User: The target is an HNH endonuclease: MTDALFEIPDSERVPAAPAEQLTRGQRRQRLVDARIAASTHPLGYLPLHPQAAHGRDGDGLRCGSCRWRVTIRHHDRTYPKCHYPDHLGRHPRDTACESSDVRAWWPACHDHEEDPT

The starting nanobody is: QWQLVESGGGLVQAGGSLRLSCTASGFTLDDYADGWYRQTAGNEREWVAMIETDGDTTYADSVKGRFTISRDNAKNTVYLQMNSLKPEDTAVYYCATDLLTRGGRRSWGQGTPVTVSS

The predicted pose of the binder on its target:
């Protein structure tokens, strides 16, 4: 039997990968959670709306109902961005990087506006 | 032009089920986040559910566990399966997408009325 090196005795169990080896997606999720816990929008440096939801569950306003959350097409893919304008009509919250993607469930920032009817 | 058409509303007894449909023409739904909203007389529109381009779903607390949003890309249609309906679910239901138009405005359908009798 070829048990020696492959068949590690149970007495030498090594823990699964430690938390410091998080994937890129896990690190992003931890950042999002930390910002929400600090009452900050996951994009960073944005105050939350007074009626914002405070996590993935629960009632309250979210980016998904915001008129400024839009879908941008680039080549053959689409990306969700916040296009709240500055005074020059530019969209500084959309950096064209993945870090500026805005999830629908995220708490609303204080600039949240419903779609006009 | 781009168009959204809701259907599937009607009268149903409490505890019953309905499935709403929203079919898009002129654009592809899975390129956008799609959502369902509802409105009762004298009140503002209330968000109900959303499905993102990657299929991630979120729900209002009042419907979580009872309603399911889904999308069929082959039919260019988004659905809202409503189970365990309550009289409080009575409303006109609208679908919407976050597609860009000139000026960045969202498009709405005409709505489909749902009445849940006790």
């Amino acid at each position: 039997m070829t048990d020696a090196l492959f068949e590690i005795p149970d007495s030498e169990r090594v823990p699964a990968a430690p938390a410091e080896q998080l994937t890129r997606g896990q690190r992003r999720q931890r950042l999002v959670d930390a910002r929400i816990a600090a009452s900050t929008h996951p994009l960073g440096y944005l105050p939350l709306h007074p009626q914002a939801a405070h996590g993935r569950d629960g009632d309250g306003l979210r980016c998904g109902s915001c008129r400024w959350r839009v879908t941008i097409r680039h080549h053959d893919r689409t990306y969700p961005k916040c296009h709240y304008p500055d005074h020059l009509g530019r969209h500084p919250r959309d950096t064209a990087c993945e870090s500026s993607d805005v999830r629908a469930w995220w708490p609303a920032c204080h600039d949240h506006e419903e779609d006009p009817t | 032009q781009w168009q959204l058409v809701e259907s599937g509303g009607g009268l149903v007894q409490a505890g019953g089920s309905l499935r709403l449909s929203c079919t898009a023409s002129g654009f592809t739904l899975d390129d956008y986040a799609d959502g369902w909203y509802r409105q009762t007389a004298g009140n503002e529109r209330e968000w109900v559910a959303m499905i993102e381009t990657d299929g991630d779903t979120t729900y209002a607390d009042s419907v979580k566990g009872r309603f399911t949003i889904s999308r069929d890309n082959a039919k260019n249609t988004v659905y809202l399966q409503m189970n365990s309906l309550k009289p409080e679910d009575t409303a006109v239901y609208y679908c919407a997408t976050d597609l860009l138009t000139r000026g960045g405005r969202r498009s709405w359908g005409q709505g489909t009325p749902v009445t849940v009798s006790s």

All structures and binding outcomes here are computed predictions, and none comes from an assay.

With each chain numbered sequentially, how does the binder mutation D54L fare in the first round?

Advisor: It scores below the starting design. D54, in CDR2, forms a salt bridge with target R103. Leucine cannot pair with that positive charge, which may be why the variant has no reliable binding pose.

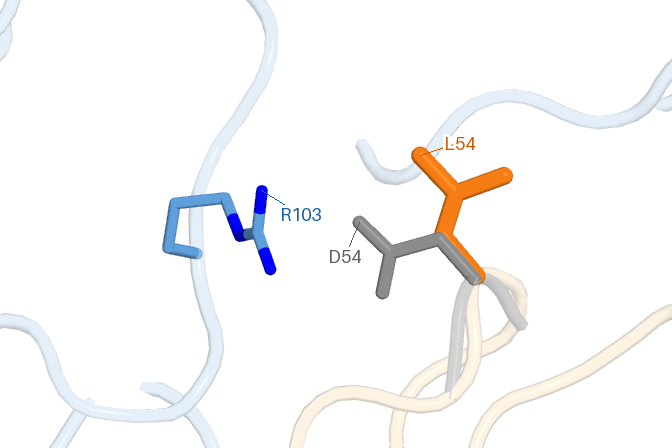
D54L is overlaid on the earlier pose near target R103, with the old side chain gray, the new one orange and target residues blue. Throughout, dashed lines are the polar contacts of just the one model drawn; the description keeps to bonds found in a majority of the models.

User: What about D31G in CDR1?

Advisor: Predicted binding is weaker. D31 makes a salt bridge with target R73, rests against target T78 and hydrogen bonds to it through the backbone. The variant cannot be placed confidently, perhaps because glycine removes the charge and loosens the loop.

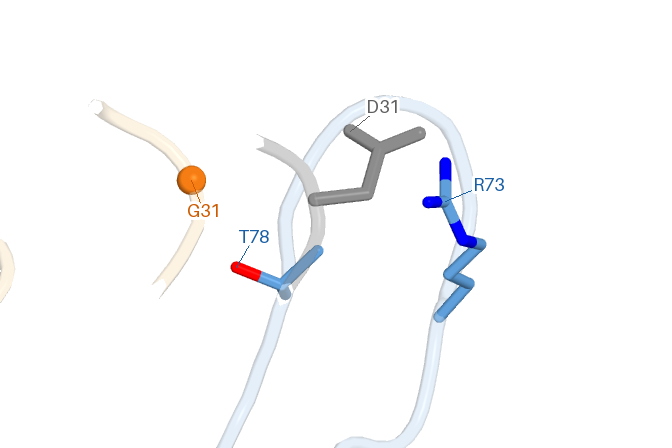
D31G is shown with target R73 and T78.

User: And R106H in CDR3?

Advisor: The calculation disfavors it. R106 lies against target D115 and forms a salt bridge with it. Histidine, shorter and mostly neutral, probably cannot maintain that pairing, and no dependable pose emerges.

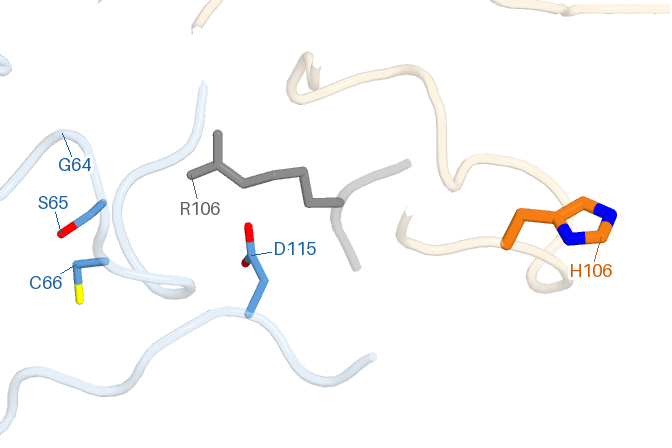
R106H is overlaid on the earlier pose beside target G64, S65, C66 and D115.

User: The next round combines Y32Q and E52Q. What happens?

Advisor: The pair scores below the start, with an uncertain pose. In CDR1, Y32 rests on target T71. In CDR2, E52 forms salt bridges with target R69 and R103 and hydrogen bonds to the backbone of target A104. The glutamines remove an aromatic ring and a charge, and either loss could be responsible.

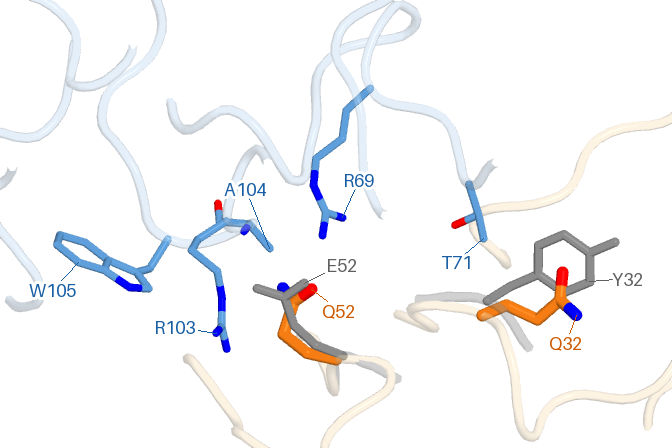
Y32Q and E52Q are overlaid on the earlier pose near target R69, T71, R103 and A104.

User: How about D98N with R105Y, both in CDR3?

Advisor: Predicted binding is much stronger, and this becomes the parent sequence. D98 has a salt bridge with target R69 and a hydrogen bond to target T71. N98 gives up the bridge but keeps a hydrogen bond, settles against target V70 and T71, and adds a backbone-to-backbone bond with T71. Binder position 105 only grazes the target, at P116 before and R67 after. The closer fit along the target strand may explain the gain, though this round alone cannot separate the mutations.

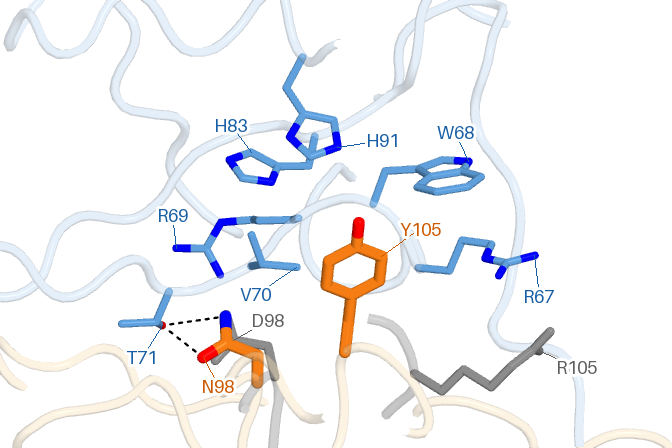
D98N and R105Y are shown with target R67, R69, V70 and T71.

User: What do E52D and N98A do to that parent sequence?

Advisor: They make it far less likely to bind, by the model, and leave no trustworthy pose. D52 keeps the charge but may be too short to reach both target R69 and R103. A98 has no side-chain group to hydrogen bond with target T71. Either could account for the drop.

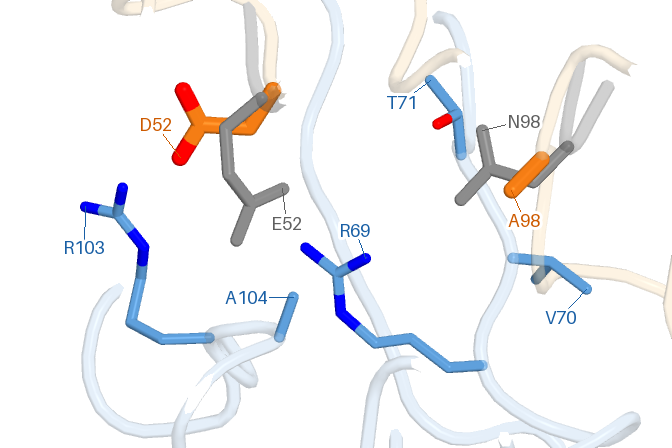
E52D and N98A are overlaid on the earlier pose near target R69, V70, T71 and R103.

User: And Y105L alone?

Advisor: It scores about level with the parent sequence, so Y105 stays. Tyrosine brushes target R67 and leucine brushes target P116, suggesting that neither contributes much here.

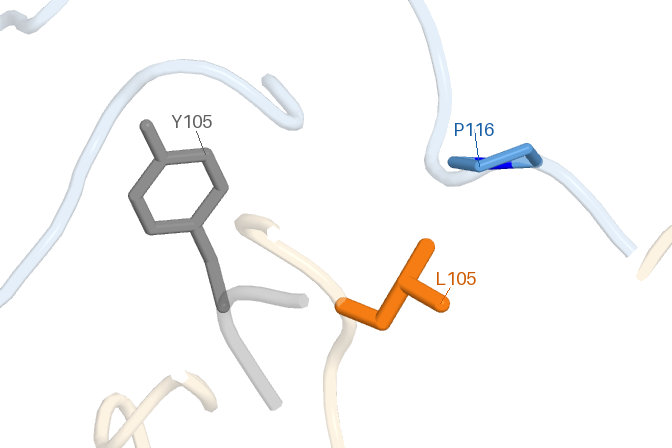
Y105L is shown near target P116, with the old binder overlaid on the new pose.

User: What does D54Q give?

Advisor: Much weaker predicted binding, without a reliable pose. Glutamine is polar but cannot replace the salt bridge from D54 to target R103. Together with D54L, this suggests that the position needs a negative charge.

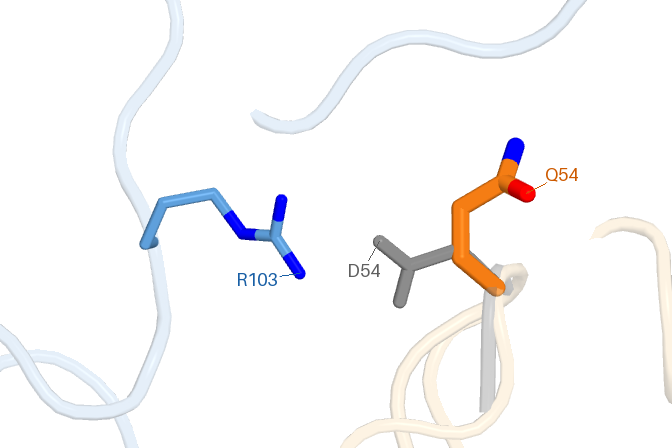
D54Q is overlaid on the earlier pose beside target R103.

User: How do Y32L and R106H fare together?

Advisor: They score far below the parent sequence. Y32 lies on target T71, while R106 pairs with target D115 and hydrogen bonds to the backbone of target C66. The new contacts cannot be predicted confidently. R106H is already disfavored alone in the starting design, so the share due to Y32L is unclear.

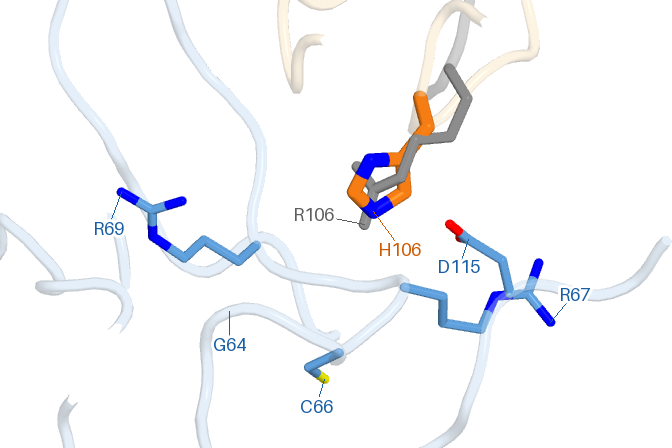
R106H is shown with target C66, R67, R69 and D115.

User: And D31N with N98S?

Advisor: The calculation strongly disfavors them and settles on no firm pose. N31 lacks the charge that pairs D31 with target R73, and S98 may be too small to match the contacts of N98 with target V70 and T71. Their effects cannot be told apart.

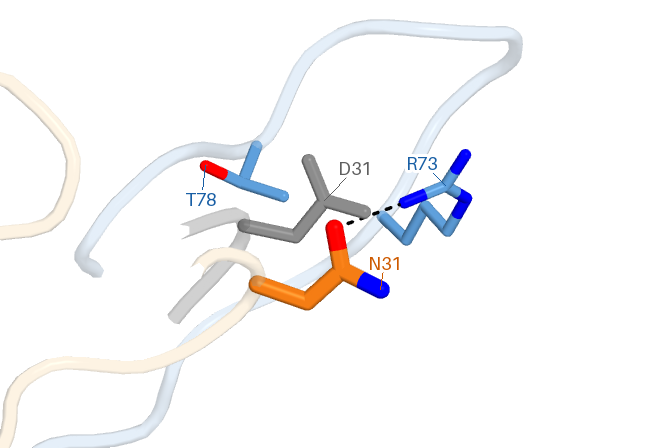
D31N is shown beside target R73 and T78.

User: What if Y105R restores the starting residue?

Advisor: Predicted binding is essentially unchanged, and the parent sequence keeps Y105. A glancing contact with target R67 gives way to one with target D115. This variant differs from the start only by D98N, so that mutation accounts for the large earlier gain.

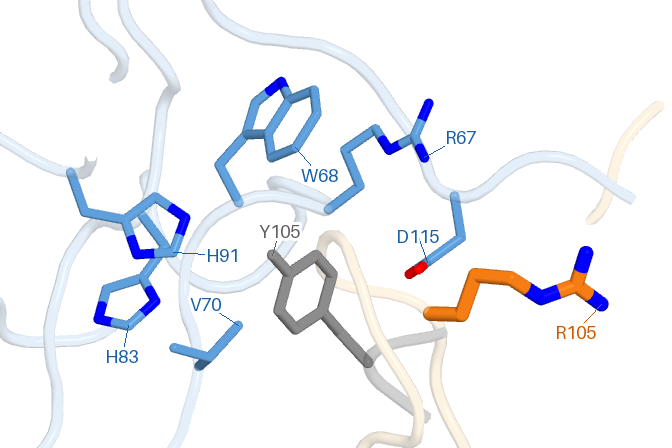
Y105R is shown with target R67, W68, V70, H83 and D115.

User: What comes of L99I in CDR3?

Advisor: It scores above the parent sequence and is carried forward. Neither residue touches the target consistently, so direct contacts do not explain this. The branching of isoleucine near the backbone might help shape the loop. Elsewhere, binder E44 no longer sits near the like charge of target E114, which could ease repulsion.

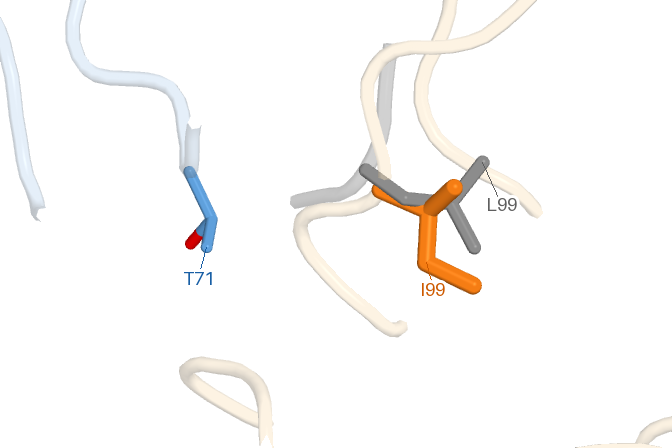
L99I is shown with target T71.

User: And T58S in CDR2?

Advisor: By the model, it is far less likely to bind. T58 nestles against target A104 and W105, whereas the serine variant has no dependable pose. Serine keeps the hydroxyl but lacks the methyl group, which may supply important nonpolar packing.

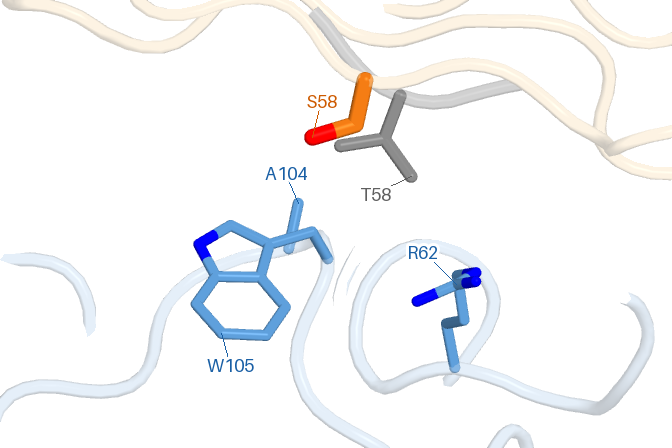
T58S is shown with target R62, A104 and W105.

User: How does the round with Y32A and D56G go?

Advisor: Predicted binding is much weaker, and the pose is uncertain. In this parent sequence, Y32 touches target T71 and hydrogen bonds to target R73, while D56 in CDR2 forms salt bridges with target R56 and R103. Both side chains are stripped back at once, so neither can be singled out.

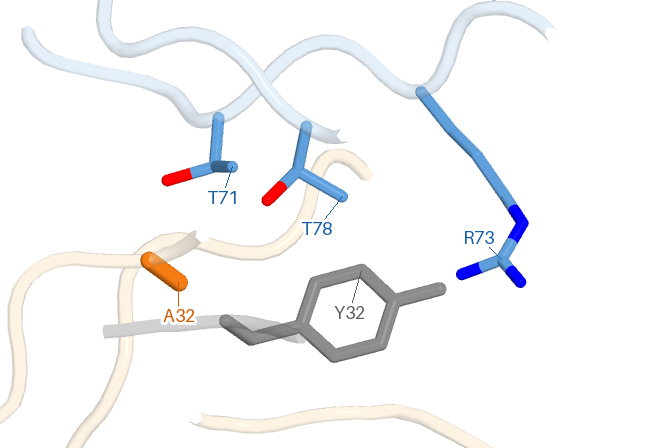
Y32A is shown with target T71, R73 and T78.

User: What about Y32F by itself?

Advisor: It scores below the parent sequence. Phenylalanine still rests on target T71 but has no hydroxyl to bond with target R73, and binder T58 also loses contact with target A104. The hydroxyl therefore seems to add something beyond the ring.

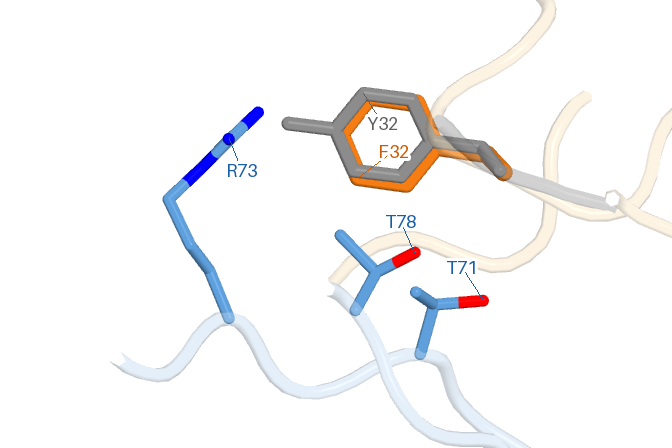
Y32F is shown beside target T71, R73 and T78.

User: And L100N in CDR3?

Advisor: It is heavily disfavored by the calculation. L100 only skims target V70, T71, I72 and H83, and N100 makes no lasting contact. Binder K64 also loses a salt bridge with target D59. These changes hardly explain so large a drop, though a hydrophobic residue may support the loop's conformation.

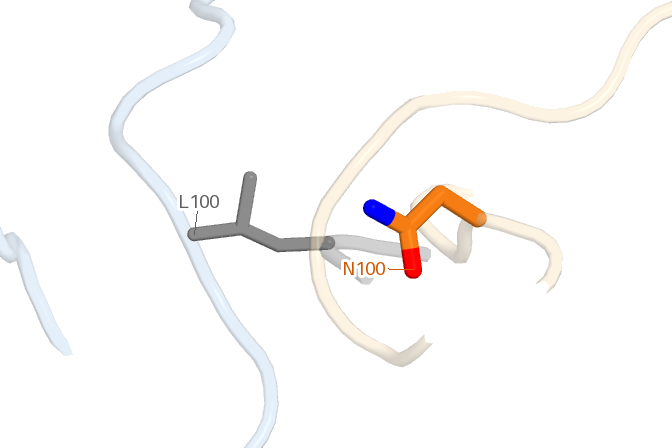
L100N is shown with the old binder overlaid on the new pose and no target residue near enough to draw.

User: What does R106L do?

Advisor: It scores far below the parent sequence and cannot be placed reliably. Here R106 hydrogen bonds to the backbones of target C66 and R69 besides pairing with target D115. Leucine can make none of these polar bonds. As with histidine, the likely cost is losing arginine's reach and charge.

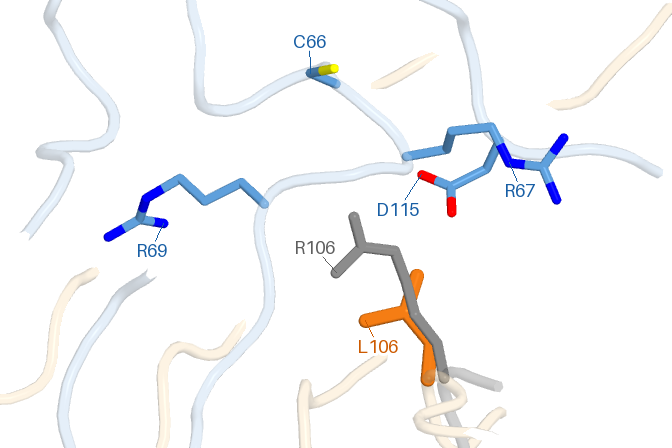
R106L is overlaid on the earlier pose near target C66, R67, R69 and D115.

User: How does N98E fare?

Advisor: Predicted binding is stronger, making this the new parent sequence. N98 touches target V70 and hydrogen bonds with target T71. E98 keeps those contacts, adds bonds to the T71 backbone, and lies against target R69 in a salt bridge. Binder W47 also gains a hydrogen bond to the backbone of target G64. Glutamate's extra length plausibly combines the charge pairing seen with aspartate and the strand contacts seen with asparagine.

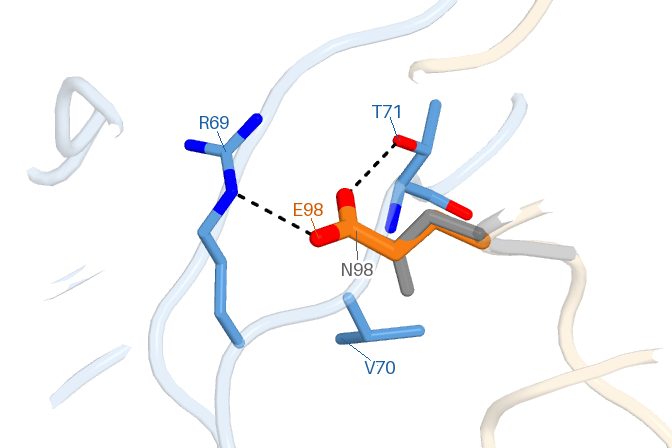
N98E is shown with target R69, V70 and T71.

User: Which design ranks highest overall?

Advisor: The one carrying D98E, L99I and R105Y relative to the start. It scores far above the starting design and has a confidently predicted interface.

Its sequence is: QWQLVESGGGLVQAGGSLRLSCTASGFTLDDYADGWYRQTAGNEREWVAMIETDGDTTYADSVKGRFTISRDNAKNTVYLQMNSLKPEDTAVYYCATEILTRGGYRSWGQGTPVTVSS

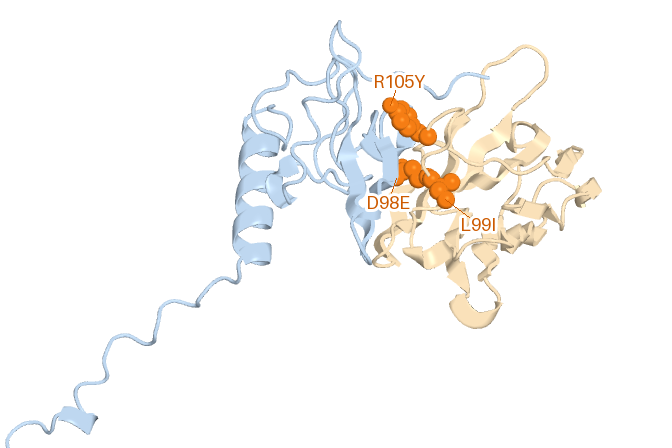
The whole final complex shows the target in pale blue, the binder in pale orange and side chains that differ from the start as orange spheres.

User: What does this target want from a binder?

Advisor: The predictions favor acidic side chains facing its arginines: binder D31 at target R73, E52 at target R69 and R103, D54 at target R103, and D56 at target R56 and R103. The evidence for E52 and D56 rests on contacts and paired mutations only. At binder position 98, they favor a side chain that fits along target V70 and T71, ideally glutamate, which also reaches target R69.

They also favor binder R106 opposite target D115, T58 against target A104 and W105, and tyrosine at 32 over target T71. In CDR3, isoleucine at 99 and leucine at 100 are preferred despite little direct contact. Position 105 tolerates tyrosine, leucine or arginine, although Y105 lies against target W68, V70 and H83 in the final complex.

For strong predicted binding, avoid removing the acids in CDR1 and CDR2, replacing binder R106 with a shorter neutral residue, or putting asparagine at binder position 100. Even the loss of one methyl from binder T58 or one hydroxyl from binder Y32 is disfavored.